Designing a minibinder against a bacterial HEAT repeat domain-containing protein

The target is a bacterial HEAT repeat domain-containing protein, or possibly one domain of it: MTSNGFGNLNDWGVVLEKLDLLTQGGALDQWQEQLIRLLRFDQNWRLREAAIESLAFVKNPDLDLAREILLLIKRNDLYYDVRILAADAIEQLILKIIDNRQFDLDILQSFVREIIVEMEALLASPEPPKFHHALQNSVAGIRQAINRG

Starting binder: MEEKEKKKRLLEENREYLKRKMKNFEENLKEVFETADNSEEAKEFIRKHLKLFEELIPELFEDDEEYKKIIEEAKELAEEYLKKVDEKEEES

Computed backbone of the complex, before any changes:
Amino acid sequence: MTSNGFGNLNDWGVVLEKLDLLTQGGALDQWQEQLIRLLRFDQNWRLREAAIESLAFVKNPDLDLAREILLLIKRNDLYYDVRILAADAIEQLILKIIDNRQFDLDILQSFVREIIVEMEALLASPEPPKFHHALQNSVAGIRQAINRG
Amino acid sequence: MEEKEKKKRLLEENREYLKRKMKNFEENLKEVFETADNSEEAKEFIRKHLKLFEELIPELFEDDEEYKKIIEEAKELAEEYLKKVDEKEEES
Repeated sequence: MTSNGFGNLNDWGVVLEKLDLLTQGGALDQWQEQLIRLLRFDQNWRLREAAIESLAFVKNPDLDLAREILLLIKRNDLYYDVRILAADAIEQLILKIIDNRQFDLDILQSFVREIIVEMEALLASPEPPKFHHALQNSVAGIRQAINRG
Repeated sequence: MEEKEKKKRLLEENREYLKRKMKNFEENLKEVFETADNSEEAKEFIRKHLKLFEELIPELFEDDEEYKKIIEEAKELAEEYLKKVDEKEEES
């Protein structure tokens, strides 16, 4: 029995079952690098979407996880429903990062500024209304959260 | 759970996932047709997303006849929207 990850990602039924168990057990904080592995796995859309959906259950997200979600938002070779899901997810991750207060304020403000700049660049291009709206809401929520402090 | 029943459950879950993706594909084509300012960008979007639909999923649905039917529906829908984009441009 491997304890070091999700194993062979081509065995996607087993991967989904393990992800569900980790989510139910509240154990995802220790698995963020493995979640990134799922996010990067282009051969299976279902695994990537399941990984994005699981992010709501990560209690102490790190900056690398949020940066990986930004990369998905920027990918124009993904369906917009996935990119919208990612736009909603990054807001939630950043809100948790801010609320957890694990990072120096200067570091956090610089990181958040970088995220907002990248998302606003997408707002400046022609995008479908549903995706544009998701980006606007996410940016607004992030701005609100960082300014509270 | 018996392996045969587990395989049947996984196959049904894959079919439900595929139906959701087809619905999302259709919604995206409608939205692009209704909102795009540039007909060539709209056609590129349609072609790109049909190609993604055809290429990224097949190994998940190996030997599934319902998958083949849904792919043919997606192709027909993409062709219909490509024609609509051309017709809209000719009318303007």

Every structure described here, and every gain, loss or tie, is computed rather than measured.

1. What happens when the starting binder receives E13Q/L52K/F53L, with the first change in helix 1 and the others in helix 2? The modelled interface deteriorates. Neither this mutant nor the starting design can be placed reliably on the target, so there are no contacts to explain the result. The starting design remains the running best.

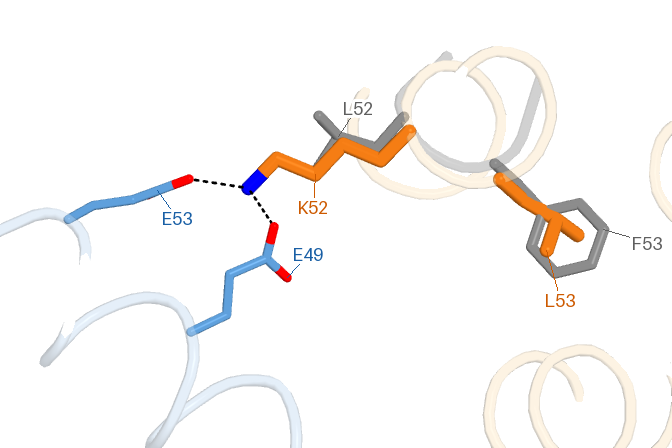
L52K and F53L near target Glu49 and Glu53, with old side chains in gray, new ones in orange and target residues in blue. These views use one predicted model apiece and draw its polar contacts as dashes; the text goes by what most predictions agree on, which may be fewer bonds.

2. How does E13Q/K21Y/N24V fare, with all its changes in helix 1? Predicted affinity is lower than for the starting design. The mutant gives up a negative charge, a positive charge and a small amide, but its position on the target is also uncertain, and the cause stays open. None of these changes is kept.

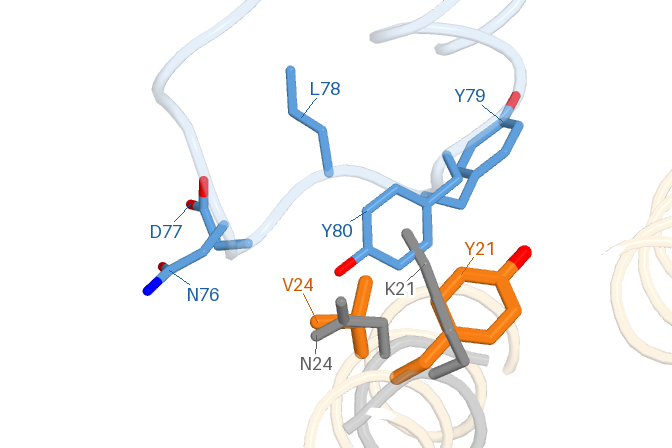
K21Y and N24V beside the target loop from Asn76 to Tyr80.

3. What does L52F, in helix 2, do on its own? It is predicted to stabilize the complex. The binder now takes up a defined position, with its Phe52 lying against target Asn76, Asp77, Leu78, Tyr79 and Tyr80. A phenyl ring is broader and flatter than a leucine side chain, and it plausibly covers enough of this stretch to anchor the helix. This mutant becomes the running best.

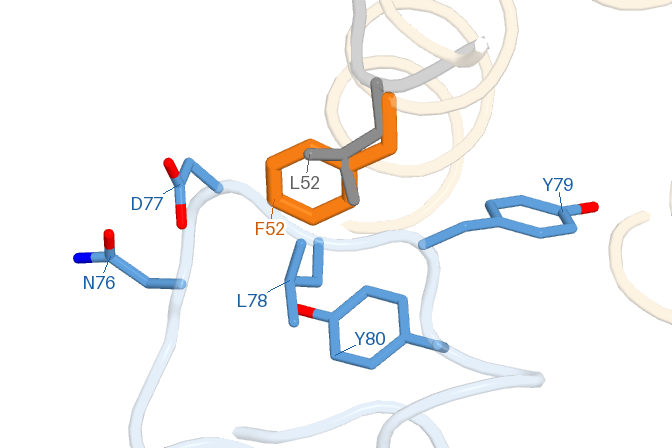
L52F with target Asn76, Asp77, Leu78, Tyr79 and Tyr80.

4. Does I57L, an exchange of isomers further along helix 2, make a difference? Predicted affinity is essentially unchanged. Binder Ile57 rests on target Trp45, while leucine reaches target Asn44 and Arg46 as well. Either aliphatic shape seems to serve here, and touching more residues need not mean fitting better. The running best keeps Ile57.

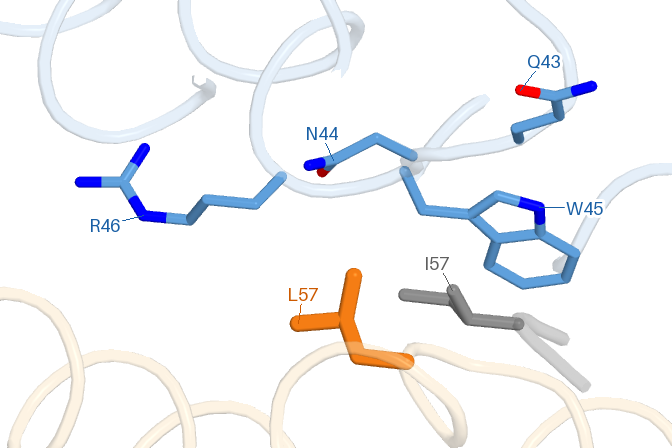
I57L beside target Gln43, Asn44, Trp45 and Arg46.

5. And if that change comes with two others, as E13Q/F53R/I57L? The modelled interface deteriorates sharply, and the mutant has no dependable placement. In the running best, binder Glu13 forms a salt bridge with target Arg46, and binder Phe53 leans on target Tyr79. Since I57L is neutral alone, suspicion falls on the charge removed at position 13 or the charge brought into an aromatic contact at position 53, though this mutant cannot separate them. All three changes are dropped.

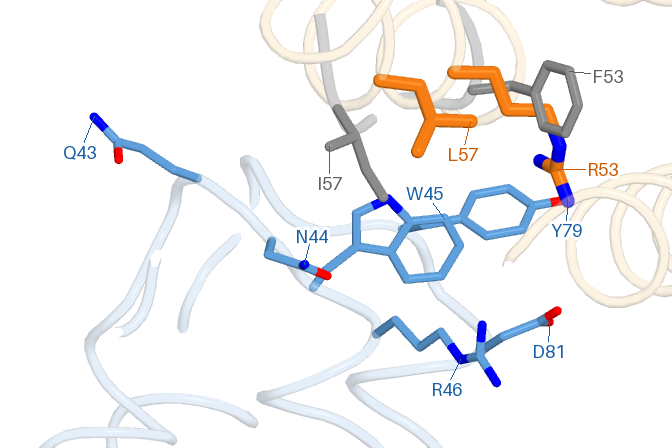
F53R and I57L with target Gln43 to Arg46, Tyr79 and Asp81.

6. What follows from N14Y, which puts an aromatic ring in place of an amide in helix 1? This change is predicted to destabilize the complex severely. Binder Asn14 sits against target Trp12, and with tyrosine there the binder no longer settles in a reliable position. A ring next to a tryptophan can look attractive, but there may be too little room for one here. Asn14 stays.

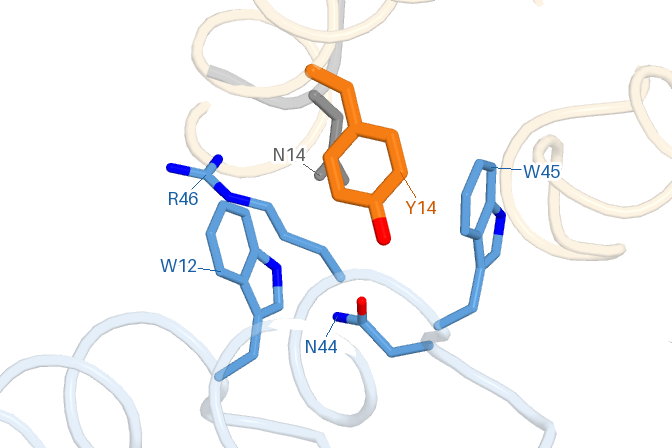
N14Y near target Trp12, Asn44, Trp45 and Arg46.

7. How about L10I, one turn earlier in the same helix? The modelled interface holds about level. Both side chains touch target Trp12 and Gly13, which suggests that the branching matters little. Elsewhere, binder Lys21 gains contact with target Tyr79, while the salt bridge from binder Glu13 to target Arg46 disappears, and these shifts may offset each other. The running best retains Leu10.

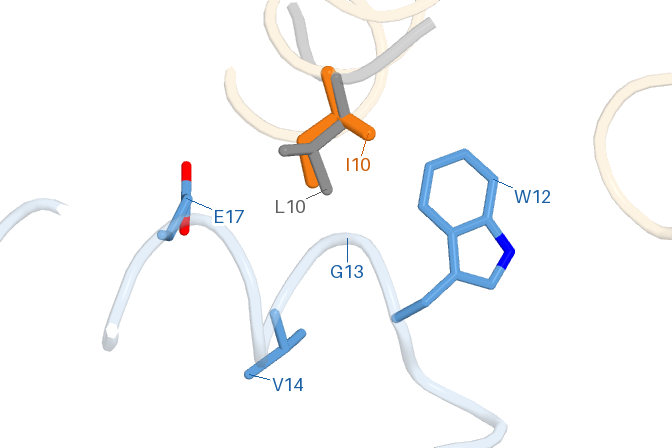
L10I with target Trp12, Gly13, Val14 and Glu17.

8. Where does E31W/H49Q/E59Q lead, with one change in helix 1 and two in helix 2? Predicted affinity is much higher, and the binder shifts on the target. Binder Glu31 touches target Pro129 and Lys130, whereas Trp31 spreads along target Pro126, Glu127, Pro128 and Pro129; proline rings generally pair well with an aromatic face. Binder Gln49 keeps the histidine's contact with target Tyr80 but leaves Pro128. Binder Glu59 only grazes target Gln43, while Gln59 nestles against target Gln43, Asn44 and Trp45 and hydrogen-bonds to the backbone of Asp42 and Trp45. Its amide can donate hydrogen bonds as well as accept them, unlike a carboxylate.

In the shifted position, binder Leu18 meets target Trp45, binder Lys21 meets target Tyr79, and binder Asn24 takes over from Asn28 in hydrogen-bonding to target Lys130. Binder Tyr17 loses its hydrogen bond to target Glu49, and binder Phe45 leaves target Glu127. This mutant alone cannot apportion the credit, and all three changes pass into the running best.

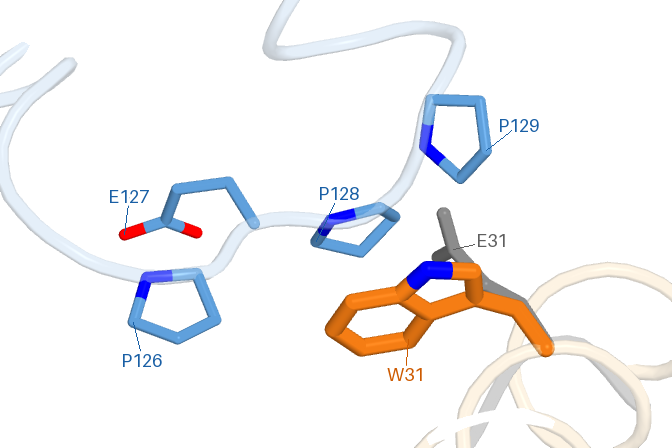
E31W beside target Pro126, Glu127, Pro128 and Pro129.

9. What is the effect of E13Y/W31K/L56Y, which again involves both helices? It is predicted to destabilize the complex greatly, leaving no trustworthy binding position. The changes remove the binder glutamate that pairs with target Arg46 and the tryptophan that covers the target's prolines. They also enlarge binder Leu56, which fits against target Trp45 and Tyr79 and makes a backbone hydrogen bond to Trp45. A tyrosine might crowd that spot, but any of the three could be responsible, and none is carried forward.

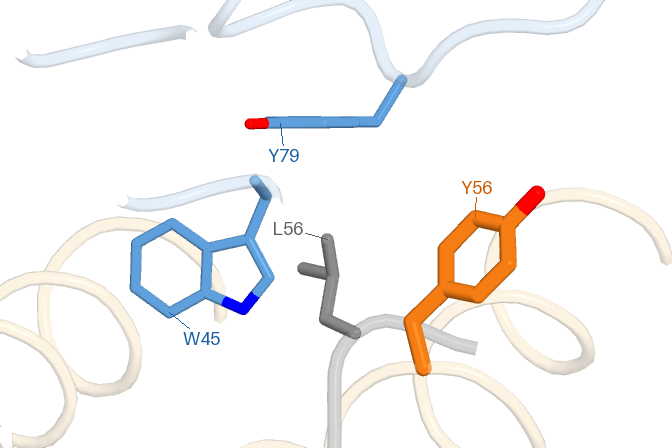
L56Y with target Trp45 and Tyr79.

10. How does the complex respond to N14F/F52I/L60D? The modelled interface deteriorates. Binder Asn14 hydrogen-bonds to target Arg46 in the running best, whereas Phe14 finds no lasting partner. Binder Leu60, in helix 2, lies on target Trp12, Trp45 and Arg46, and Asp60 lets go of them, as might be expected of a short charged group beside tryptophans. Binder Ile52 keeps the phenylalanine's contacts with target Asp77, Leu78 and Tyr79. Although binder Tyr17 regains its hydrogen bond to target Glu49, binder Gln59 loses its hold on target Asp42 to Asn44. The contacts point toward positions 14 and 60 without proving either, and the running best stands.

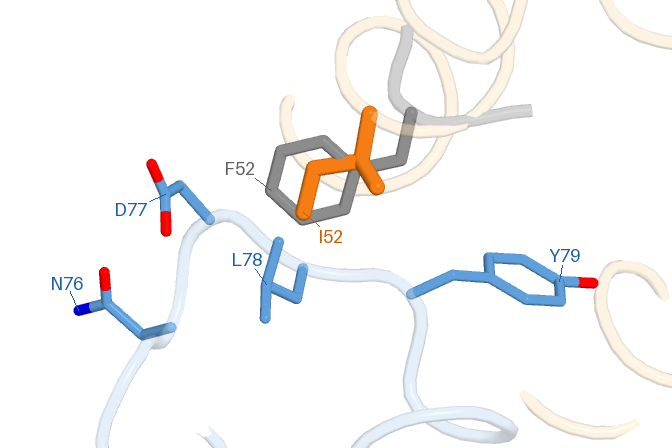
F52I beside target Asn76, Asp77, Leu78 and Tyr79.

11. What comes of K21H, in the middle of helix 1? Predicted affinity is lower. Histidine still touches target Trp45, Tyr79 and Asp81, but the lysine's salt bridge to target Glu49 becomes a hydrogen bond. Lysine probably suits this site because its long hydrocarbon stem can lie along the rings while its charged tip reaches the acid; histidine is shorter and mostly neutral. Among other shifts, binder Phe52 trades target Asp77 and Leu78 for Trp45, and binder Gln59 loses its bond to the backbone of target Asp42. Lys21 is retained.

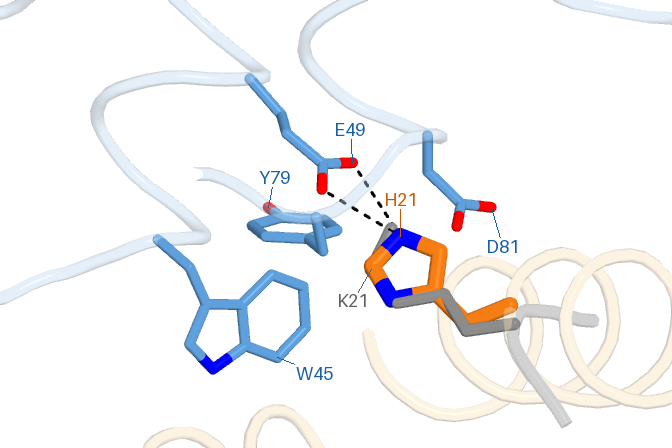
K21H among target Trp45, Glu49, Tyr79 and Asp81.

12. What does N14Y do now that the running best carries E31W/H49Q/E59Q? It is again predicted to destabilize the complex, though less drastically. This time the binder stays in place, with Tyr14 against target Trp12, Trp45 and Arg46, and binder Lys21 and Phe25 gain backbone hydrogen bonds with target Tyr79. However, the asparagine's hydrogen bond to target Arg46 is gone, as is that of binder Gln59 to target Asp42. Both N14Y mutants, like the one containing N14F, are consistent with a site that prefers a small polar side chain to a ring. The running best keeps Asn14.

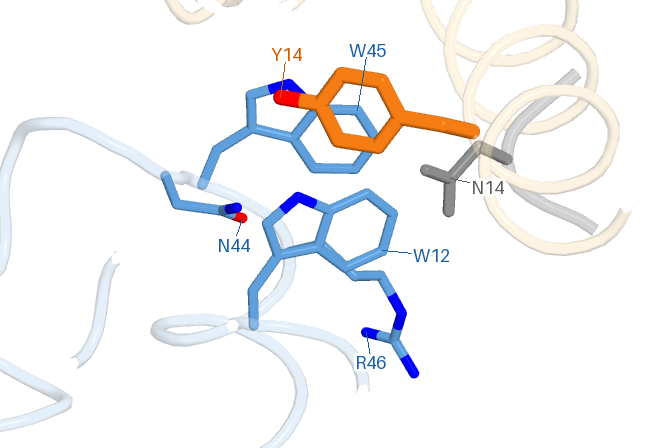
N14Y with target Trp12 and Asn44 to Arg46.

13. Does E3K, a charge reversal near the start of helix 1, register? The predicted stability of the complex stays about the same. Neither glutamate nor lysine makes a persistent contact with the target, so the charge is probably too far away to matter. The change is not adopted.

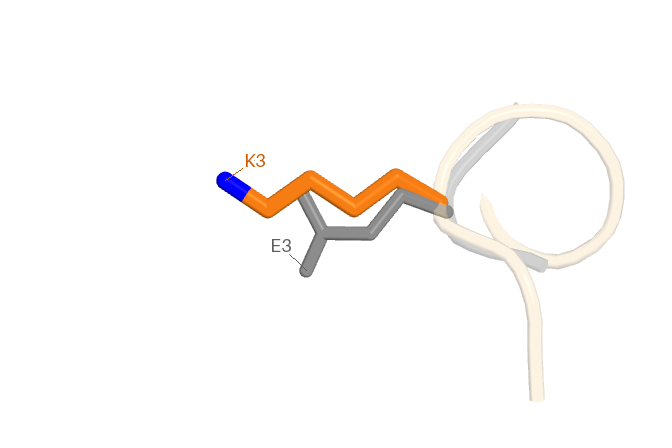
E3K on the binder, with no target residue near enough to be drawn.

14. What about W31D by itself? Predicted affinity is far lower. Binder Trp31 covers target Pro126 to Pro129, but aspartate merely brushes Pro129 and Lys130. The effects travel along helix 1: binder Tyr17 and Leu18 leave target Trp45, and binder Asn24 loses its hydrogen bond to target Lys130. New contacts from binder Tyr17 to target Glu49 and binder Gln49 to target Tyr79 evidently do not compensate. This mutant isolates position 31 and suggests that a large ring on the prolines helps hold the whole helix in place. Trp31 remains.

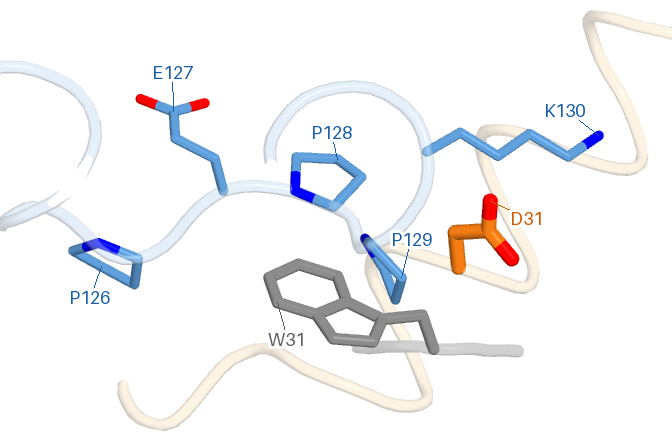
W31D beside target Pro126 to Lys130.

15. How does L18Q/E27Q/Q49R compare with the running best? The modelled interface deteriorates badly, and the binder's position becomes uncertain. In helix 1, L18Q puts a polar group where leucine meets target Trp45, and E27Q removes the charge that pairs with target Lys130. In helix 2, Q49R brings a longer, charged side chain to the contact with target Tyr80. Each is a plausible cost, but their shares are unknown, and all are discarded.

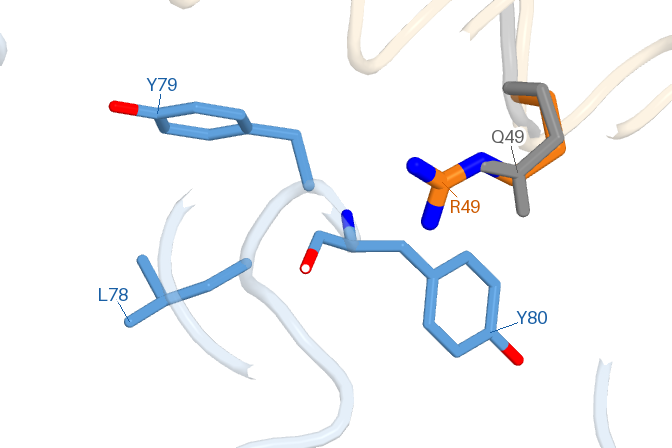
Q49R near target Leu78, Tyr79 and Tyr80.

The best design overall is mutant 8, which differs from the start by E31W/H49Q/L52F/E59Q and has a confidently modelled interface and much higher predicted affinity: MEEKEKKKRLLEENREYLKRKMKNFEENLKWVFETADNSEEAKEFIRKQLKFFEELIPQLFEDDEEYKKIIEEAKELAEEYLKKVDEKEEES

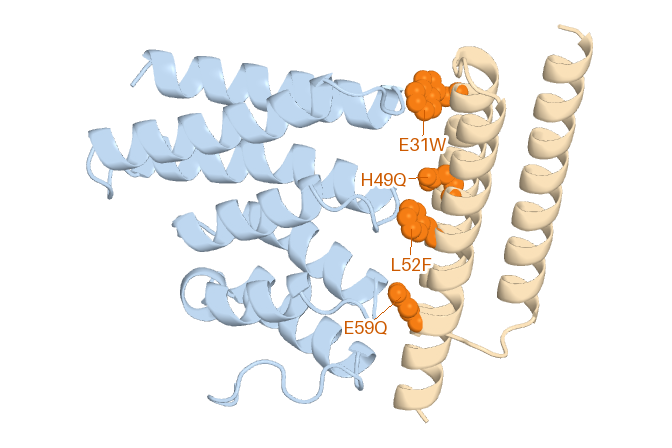
The whole final complex, with the target in pale blue, the binder in pale orange and the side chains of E31W/H49Q/L52F/E59Q as orange spheres.

What, then, does this target want from a binder? The predictions favor aromatic side chains on its loops: tryptophan at binder position 31 over target Pro126 to Pro129, and phenylalanine at 52 against target Asp77 to Tyr79. They also favor a long, positive lysine at 21 for target Glu49 and a small asparagine at 14 for target Arg46. Single changes support each of these choices.

Other preferences rest on contacts and combined changes, so they are less certain. Binder leucines at 18, 56 and 60 gather around target Trp45, binder Gln59 bonds to the nearby target backbone, and binder Gln49 meets target Tyr80. Binder glutamates at 13 and 27 pair with target Arg46 and Lys130, although one mutant loses the former pairing at no net cost.

The predictions argue against a bulky ring at binder position 14, histidine at 21 and aspartate at 31, and more tentatively against charged or polar replacements at the hydrophobic positions 18, 53 and 60. Swapping leucine and isoleucine at 10 or 57, or reversing the charge at 3, makes little predicted difference.